# A nanobody against an ArsR family regulator

A lysine stood on a helix of the target, an ArsR family transcriptional regulator from Gammaproteobacteria, its positive charge set among small polar side chains and nonpolar patches. This was the surface that the binder, a nanobody, faced. All structures and outcomes below came from a structural model and remain predictions, plausible but untested.

Target sequence: MIEVQMNKDTATKVFESLSSGIRLDVWRLLVKAGLEGMVAGQLASELDIAPNTLSFHLKAMLHAGLISVEQEGRFLRYRGNIPLMLELIGYLTEECCSGHPEQCLDMRGTANCAPEVLPPLTSCNKEGCSS

Starting nanobody: QVQLQESGGGLVQPGGSLRLSCAASGRTDSLFAASWFRQAPGKEREFVAVANLDDGSTFYADSVQGRFTVSRDDAKNTVYLQMNSLKPEDTAVYYCAIDALDDEGEWLQYWGQGTQVTVSS

A model of the two together, with the target as the first chain:
Amino acid sequence: MIEVQMNKDTATKVFESLSSGIRLDVWRLLVKAGLEGMVAGQLASELDIAPNTLSFHLKAMLHAGLISVEQEGRFLRYRGNIPLMLELIGYLTEECCSGHPEQCLDMRGTANCAPEVLPPLTSCNKEGCSS
Amino acid sequence: QVQLQESGGGLVQPGGSLRLSCAASGRTDSLFAASWFRQAPGKEREFVAVANLDDGSTFYADSVQGRFTVSRDDAKNTVYLQMNSLKPEDTAVYYCAIDALDDEGEWLQYWGQGTQVTVSS
């Protein structure tokens, strides 16, 4: 099926889900784990969080679409939905700086992150552009 | 080690109510969370509700918030999903899932067989 389209409703659900220190920690661990993800027990151990508390948070993140789960026998493997997060970043920064892409170049230079994770620099100040 | 039996599904008219049950048997001394999921034909399984079995806290999917309620009867090791104000889009197979720790502290999840809920006029 077509990739999830980022819109205000989806973005709001993501922000509501990430408005928790625990859920942010889960997200960051799953990003570090990459495509492999982490088994639920590994997450609980790494975060030093009671499993019942973590289960609650994982379900909220599943609902927001931030993570996925795969059943491996009776174990659960969680993965971060990295494409969704990248689309959120694109949504938040689209049409940056009133169509002055040179300003975005300067700001990207001050970001402390790898360029590969930043949205492409596209100057889209005309109707009909796709991002 | 843990067996789950779901029941209570069926056919109901829009606006009606159903109560699903999920009875746990076997080694039930280390259960810590109970969840309900559902799967409509041609769709992926989706989260419905979760209850913390220690403190009773609950969380619901937006689509069911205010209409569905999770409760439990610890004496019977049974978790319920009360579904009110049912809509055609609630039609799905509903699954109970129980999280438990084994003797070595491993987090395991057990699933029921599913029970069909059909909301149709």
């Amino acid at each position: 099926m077509i990739e999830v389209q980022m819109n205000k409703d989806t973005a709001t659900k993501v922000f509501e889900s990430l408005s928790s220190g625990i859920r942010l920690d889960v997200w960051r661990l799953l990003v570090k784990a990459g495509l492999e993800g982490m088994v639920a027990g590994q997450l609980a151990s790494e975060l030093d969080i009671a499993p019942n508390t973590l289960s609650f948070h994982l379900k909220a993140m599943l609902h927001a679409g931030l993570i996925s789960v795969e059943q491996e026998g009776r174990f659960l493997r969680y993965r971060g939905n990295i494409p969704l997060m990248l689309e959120l970043i694109g949504y938040l920064t689209e049409e940056c700086c009133s169509g002055h892409p040179e300003q975005c170049l300067d700001m990207r230079g001050t970001a402390n992150c790898a360029p590969e994770v930043l949205p492409p620099l596209t100057s889209c100040n005309k109707e009909g552009c796709s991002s | 080690q843990v067996q789950l039996q779901e029941s209570g599904g069926g056919l109901v008219q829009p606006g009606g109510s159903l109560r699903l049950s999920c009875a746990a048997s076997g080694r039930t001394d280390s259960l810590f969370a109970a969840s309900w999921f559902r799967q409509a034909p041609g769709k992926e399984r989706e989260f419905v509700a979760v209850a913390n079995l220690d403190d009773g806290s609950t969380f619901y999917a937006d689509s069911v918030q205010g209409r569905f309620t999770v409760s439990r009867d610890d004496a019977k090791n049974t978790v319920y999903l009360q579904m009110n104000s049912l809509k055609p889009e609630d039609t799905a197979v509903y699954y109970c899932a129980i999280d438990a720790l084994d003797d070595e502290g491993e987090w395991l999840q057990y699933w029921g067989q599913g029970t069909q809920v059909t909301v149709s006029s």

Residues are numbered sequentially along each chain, not by an antibody scheme. The lysine was target K59, on the same helix as P51, N52, S55, F56, A60 and H63. Nearby lay target R74, in a loop, and the strand residues Q71, F75 and L76. In each round, mutations were made in the parent, the best design so far, and the variant was compared with it.

## Round 1: F32W

F32W lowered predicted affinity. In the parent, this CDR1 phenylalanine rested against target P51 and N52. The tryptophan variant could not be placed reliably, so its contacts were unknown, but the larger double ring may have needed more room than the helix offered.

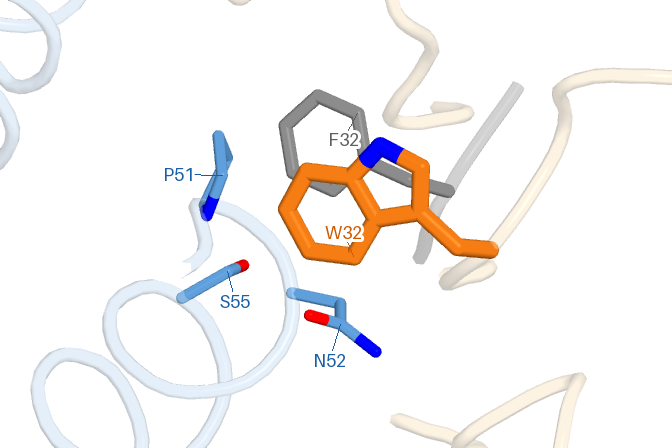
F32W beside target P51, N52 and S55, with the old side chain gray, the new one orange and target residues blue. Here and below, any dashes link polar atoms that lie close in one sampled model; a bond that most other predictions lack is treated as absent in the text.

## Round 2: D99H

With D99H, the modelled interface deteriorated. The CDR3 aspartate had served two partners, hydrogen-bonding to target S55 and forming a salt bridge with target K59. No dependable pose emerged for the variant. Histidine is bulkier and lacks the negative charge, so it probably could not fill both roles.

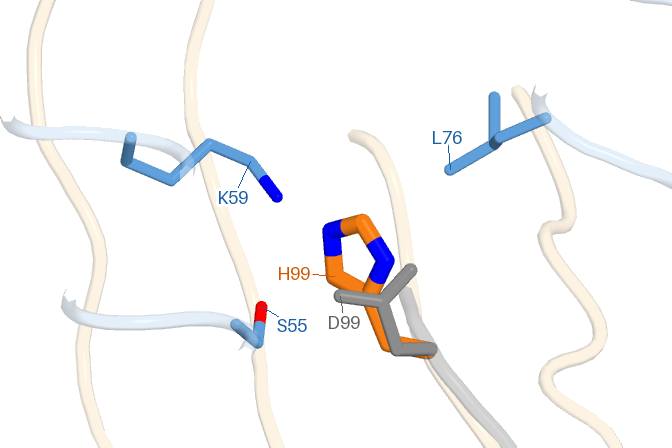
D99H, laid onto the parent's pose, with target S55, K59 and L76.

## Round 3: F32Y + D99T + Y110I

The calculation disfavored F32Y + D99T + Y110I. The mutations added a hydroxyl to the ring beside target P51 and N52, removed the charge paired with target K59, and replaced a CDR3 tyrosine that lay against target R74. The variant's placement was uncertain, and the loss could not be assigned to any one change.

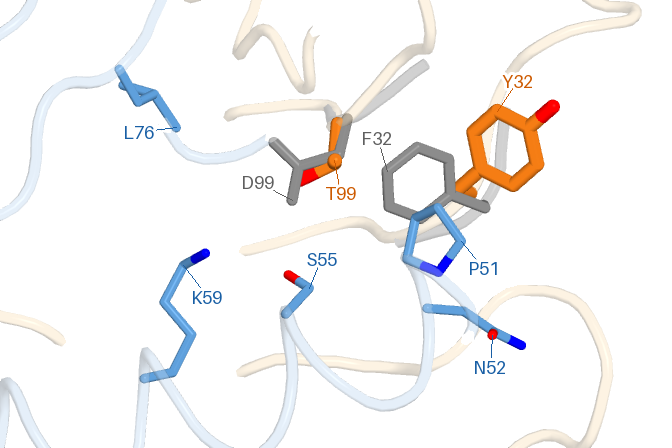
F32Y and D99T, laid onto the parent's pose, with target P51, N52, S55, K59 and L76.

## Round 4: S57V + T58Y + F59T

Predicted binding was reduced by S57V + T58Y + F59T, all in CDR2. Binder S57 had touched target F56, T58 had only grazed it, and F59 had covered target F56, A60 and H63. Threonine offers far less nonpolar surface than phenylalanine, making F59T a plausible culprit, though it was not tested alone and the model gave no trustworthy complex.

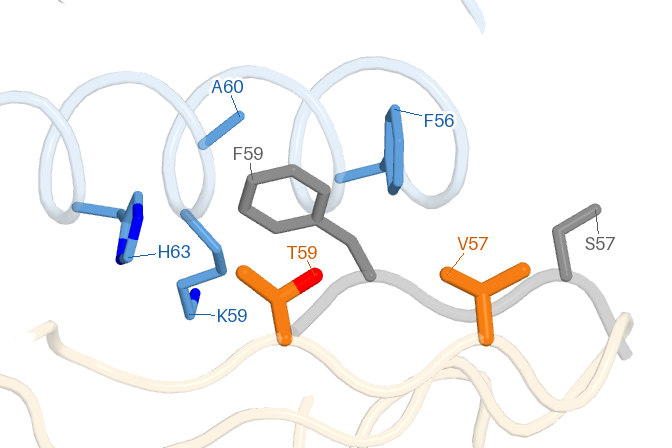
F59T and S57V with target F56, K59, A60 and H63.

## Round 5: F32Y

On its own, F32Y was inferior by the score. The binding geometry was again unresolved. Tyrosine adds only a hydroxyl to the ring that had met target P51 and N52, so, taken with the tryptophan result, it suggested that this spot did not welcome a larger aromatic group.

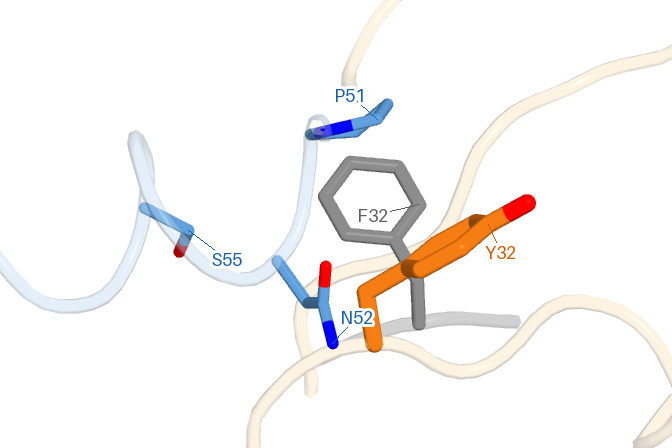
F32Y with target P51, N52 and S55.

## Round 6: W107S

Predicted affinity fell with W107S. The CDR3 tryptophan had spread across target A40, G41, A44, P51, L54 and S55. Small residues such as alanine and glycine let a flat ring lie close to a helix and bury a broad surface. Serine presumably left that surface uncovered, although the variant could not be positioned with confidence.

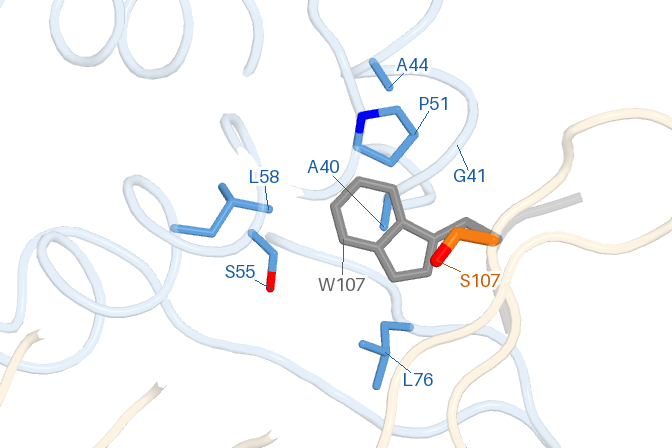
W107S, laid onto the parent's pose, with target A40, G41, A44, P51, S55, L58 and L76.

## Round 7: N52A + F59R + D99G

The modelled interface deteriorated under N52A + F59R + D99G. In the parent, binder N52 in CDR2 hydrogen-bonded to the target's own N52, binder F59 covered the patch around target F56, and binder D99 engaged target S55 and K59. The variant lacked both polar groups and carried a positive charge in place of the ring. Any of these changes could have mattered, and no reliable pose was available to distinguish them.

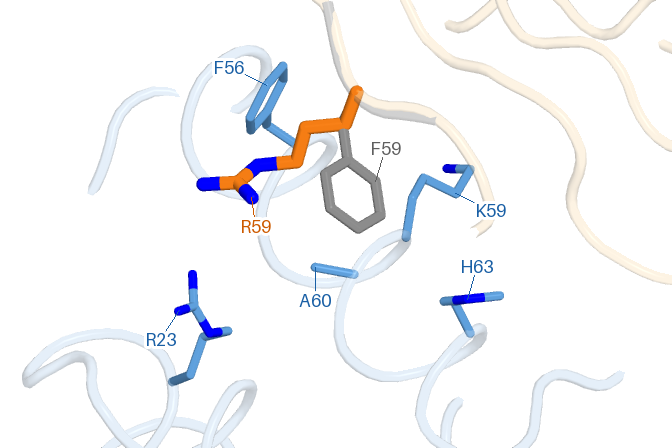
F59R, laid onto the parent's pose, with target R23, F56, K59, A60 and H63.

## Round 8: A33I

A33I was disfavored by the calculation. The CDR1 alanine had made only glancing contact with target S55, which might have suggested a gap to fill. Yet the isoleucine variant settled into no clear arrangement. Its branched, nonpolar side chain may have been too bulky, or a poor neighbor for the serine hydroxyl.

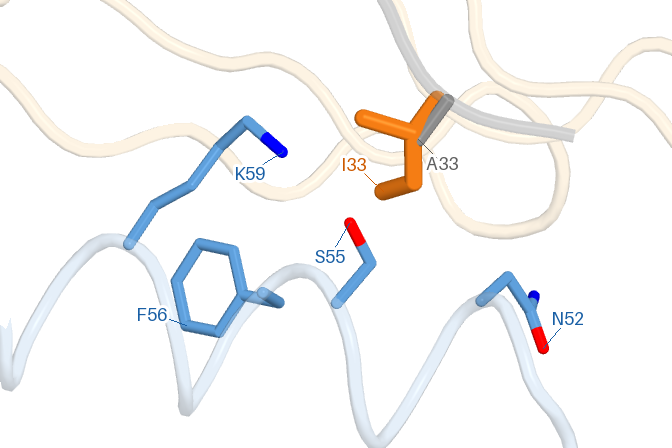
A33I with target N52, S55, F56 and K59.

## Round 9: F32L

F32L raised predicted affinity greatly, and the variant became the parent. Leucine kept the contacts with target P51 and N52, reached target S55, and made a hydrogen bond involving the backbone with target N52. Its neighbors joined in: binder L31 gained a similar bond to target N52, binder A33 settled against target S55, and binder D54 against target N52.

Some interactions were given up, namely the contact of binder F37 with target K59, the hydrogen bond between the two N52 residues, and that between binder D62 and target H63. The smaller side chain apparently let CDR1 sit closer to the helix, which outweighed those losses.

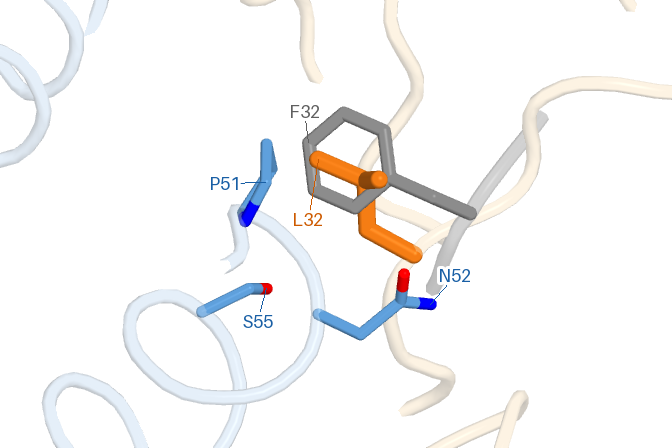
F32L with target P51, N52 and S55.

## Round 10: D99E

Predicted binding was reduced by D99E. Glutamate preserved both the hydrogen bond to target S55 and the salt bridge with target K59, and the losses appeared in CDR1 instead. Binder L31 lost its bond to target N52, while binder L32 and A33 lost touch with target S55. The extra methylene may have held the nanobody slightly off the helix, so that the same charge came with a poorer fit.

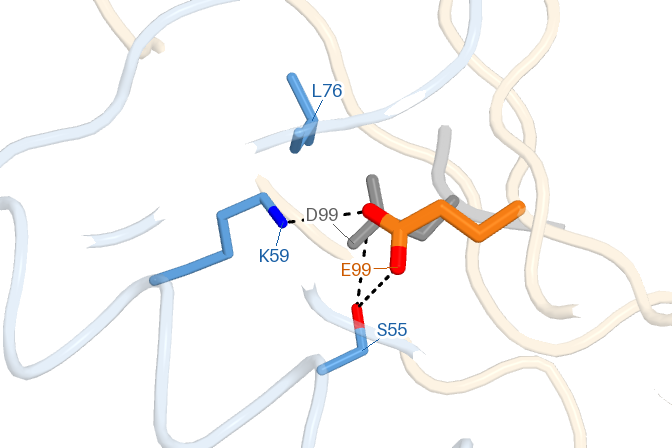
D99E with target S55, K59 and L76.

## Round 11: N52Y

The binder mutation N52Y was far inferior by the score. The CDR2 asparagine had been nestled against target N52 and F56. Tyrosine can in principle stack with phenylalanine, but here the model found no convincing complex, perhaps because the space accommodated only a compact side chain.

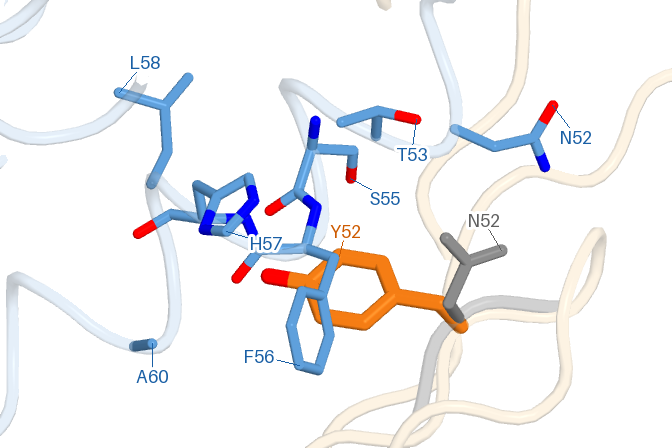
Binder N52Y, laid onto the parent's pose, with target N52, T53, S55, F56, H57, L58 and A60.

## Round 12: D54K

D54K lowered predicted affinity. At this CDR2 position, lysine touched target N52 just as aspartate had, but binder L32 and A33 both lost contact with target S55. The cost therefore seemed indirect, and the contacts did not reveal how the charge reversal had disturbed CDR1.

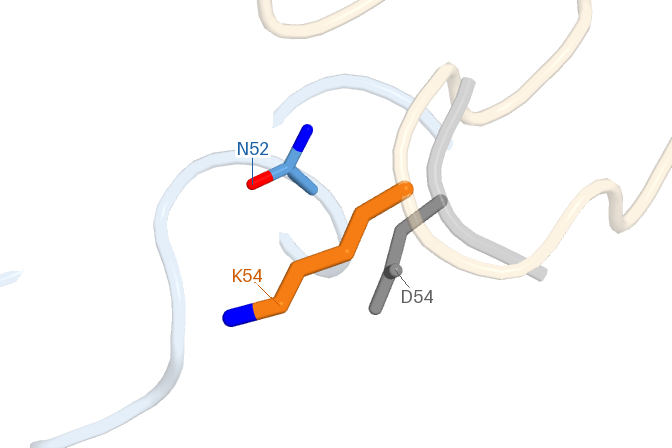
D54K with target N52.

## Round 13: L32G

With L32G, the modelled interface deteriorated. Glycine only brushed target N52 and S55, giving up leucine's contact with target P51 and its backbone hydrogen bond, and binder W107 lost target L54. Other changes looked helpful: binder A33 reached target F56, binder D54 hydrogen-bonded to target N52, binder D102 formed a salt bridge with target R74, and binder D62 no longer lay close to the like charge of target E16. They evidently did not compensate, suggesting that position 32 had to fill space as well as avoid crowding.

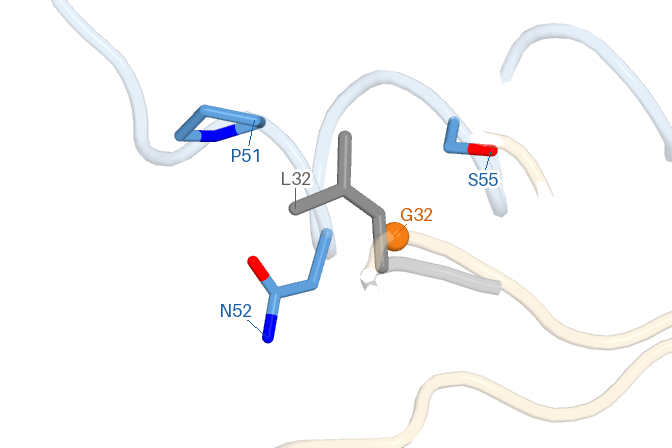
L32G with target P51, N52 and S55.

## Round 14: L32T

Predicted binding was sharply reduced by L32T. Whereas leucine had fitted against target P51, N52 and S55, the threonine variant had no well-defined placement. Lost bulk alone seemed an incomplete explanation, since glycine had cost less. Threonine's hydroxyl, or its branching next to the backbone, may have added a penalty.

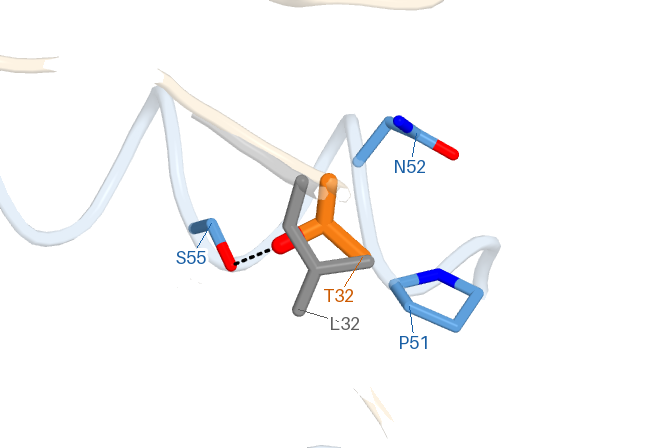
L32T with target P51, N52 and S55.

## Round 15: A33S

The calculation favored A33S, and it was carried into the new parent. Serine kept alanine's contact with target S55 and added a hydrogen bond to it, with no other contacts changing. Unlike the isoleucine tried on the starting design, it offered a polar partner to the target hydroxyl for very little extra volume, which probably explained the gain.

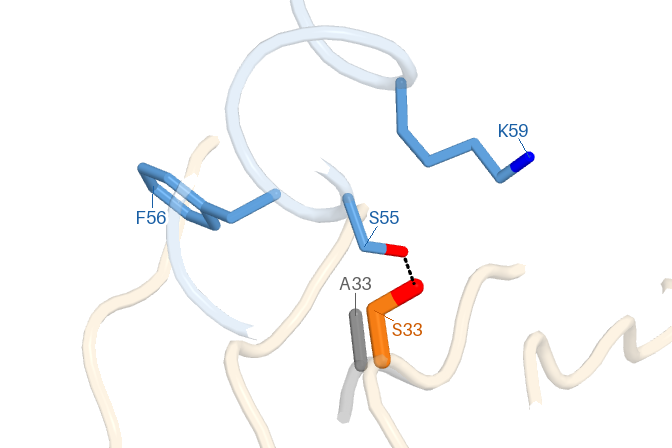
A33S with target S55, F56 and K59.

## Round 16: L32F

L32F, which restored the original residue, made predicted affinity much lower. The ring still met target P51 and N52, but the backbone hydrogen bonds from binder positions 31 and 32 to target N52 vanished. So did the close packing of positions 32 and 33 against target S55, and of binder D54 against target N52.

In exchange, binder F37 regained target K59, binder D54 hydrogen-bonded to target N52, and binder D62 formed a salt bridge with target K13. These did not offset the loss, supporting the idea that an aromatic ring propped CDR1 away from the helix even with S33 present.

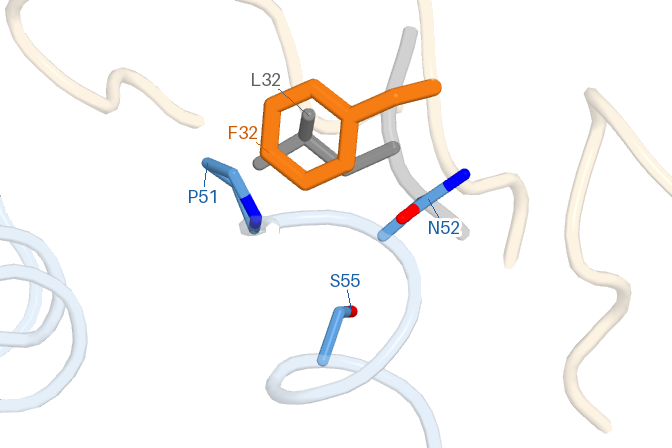
L32F with target P51, N52 and S55.

## Round 17: E104D + E106W + Q109E

Predicted binding was improved by E104D + E106W + Q109E, all in CDR3, and the three passed together into the parent. Shortening residue 104 removed its salt bridge with target R74 and left it without a steady partner. At 106, glutamate had touched target F75, whereas tryptophan lay against target R74, the kind of side chain that often stacks well with an aromatic ring.

Binder E109 kept glutamine's contact with target L76 and added a salt bridge with target K59 and a backbone hydrogen bond with target Q71. Elsewhere, binder F47 and V50 reached target A60, and binder W107 reached target G41. A second carboxylate at the lysine was an attractive explanation, but none of the mutations was tested separately.

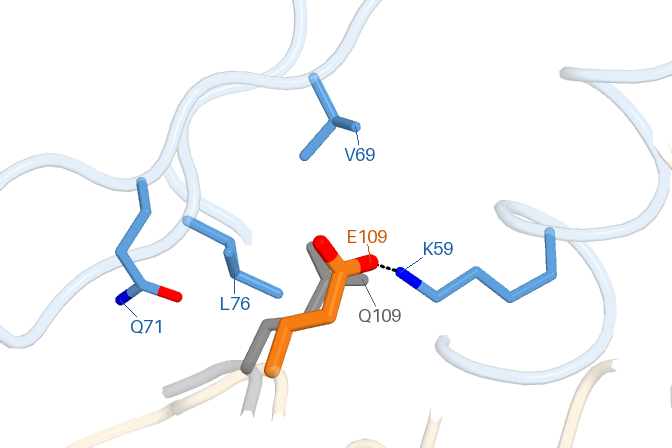
Q109E with target K59, V69, Q71 and L76.

## Round 18: D54K

Tried on this parent, D54K left predicted binding essentially unchanged and was not retained. Lysine again touched target N52 as aspartate did. Binder D62 gained a contact with target H63, and binder W107 lost one with target G41. This time CDR1 kept its hold on target S55, possibly steadied by the mutations adopted since round 12, so the cost of lysine seemed to depend on its background.

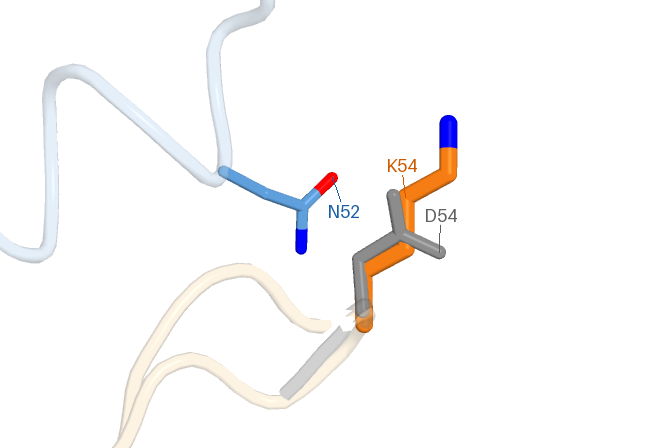
D54K with target N52.

## The resulting design

The best design was that of round 17, carrying F32L + A33S + E104D + E106W + Q109E. It was far superior to the starting nanobody by the score, and its interface was modelled with confidence.

Final nanobody: QVQLQESGGGLVQPGGSLRLSCAASGRTDSLLSASWFRQAPGKEREFVAVANLDDGSTFYADSVQGRFTVSRDDAKNTVYLQMNSLKPEDTAVYYCAIDALDDDGWWLEYWGQGTQVTVSS

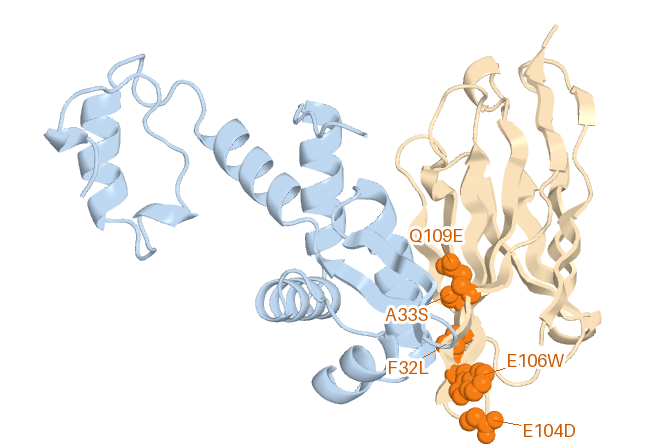
The whole final complex, with the target pale blue, the binder pale orange and the side chains that differ from the start as orange spheres.

## What the target asked of a binder

The predictions favored a close fit of CDR1 against target P51, N52 and S55. At binder position 32 this meant leucine, a medium-sized nonpolar side chain, rather than an aromatic ring, glycine or threonine. At 33 it meant a small hydrogen-bonding residue, serine, while isoleucine was disfavored.

Target K59 was best met by negative charge at the right distance. Aspartate at binder 99 reached both K59 and S55 and was preferred to glutamate or histidine. Glutamate at binder 109 supplied a second salt bridge, although it and the tryptophan at 106, against target R74, were supported only as part of a combined change.

The calculation also favored keeping the broad ring of binder W107 over target A40, G41, P51 and L54. Binder F47, V50 and F59 covered the surface around target F56 and A60, and both variants that replaced F59 fared worse, though each carried other mutations. Beside target N52, binder position 52 was better left compact, and lysine at 54 brought no benefit. Above all, the predictions argued against added bulk or length along the helix, where even a mutation that kept its own contacts could cost its neighbors theirs.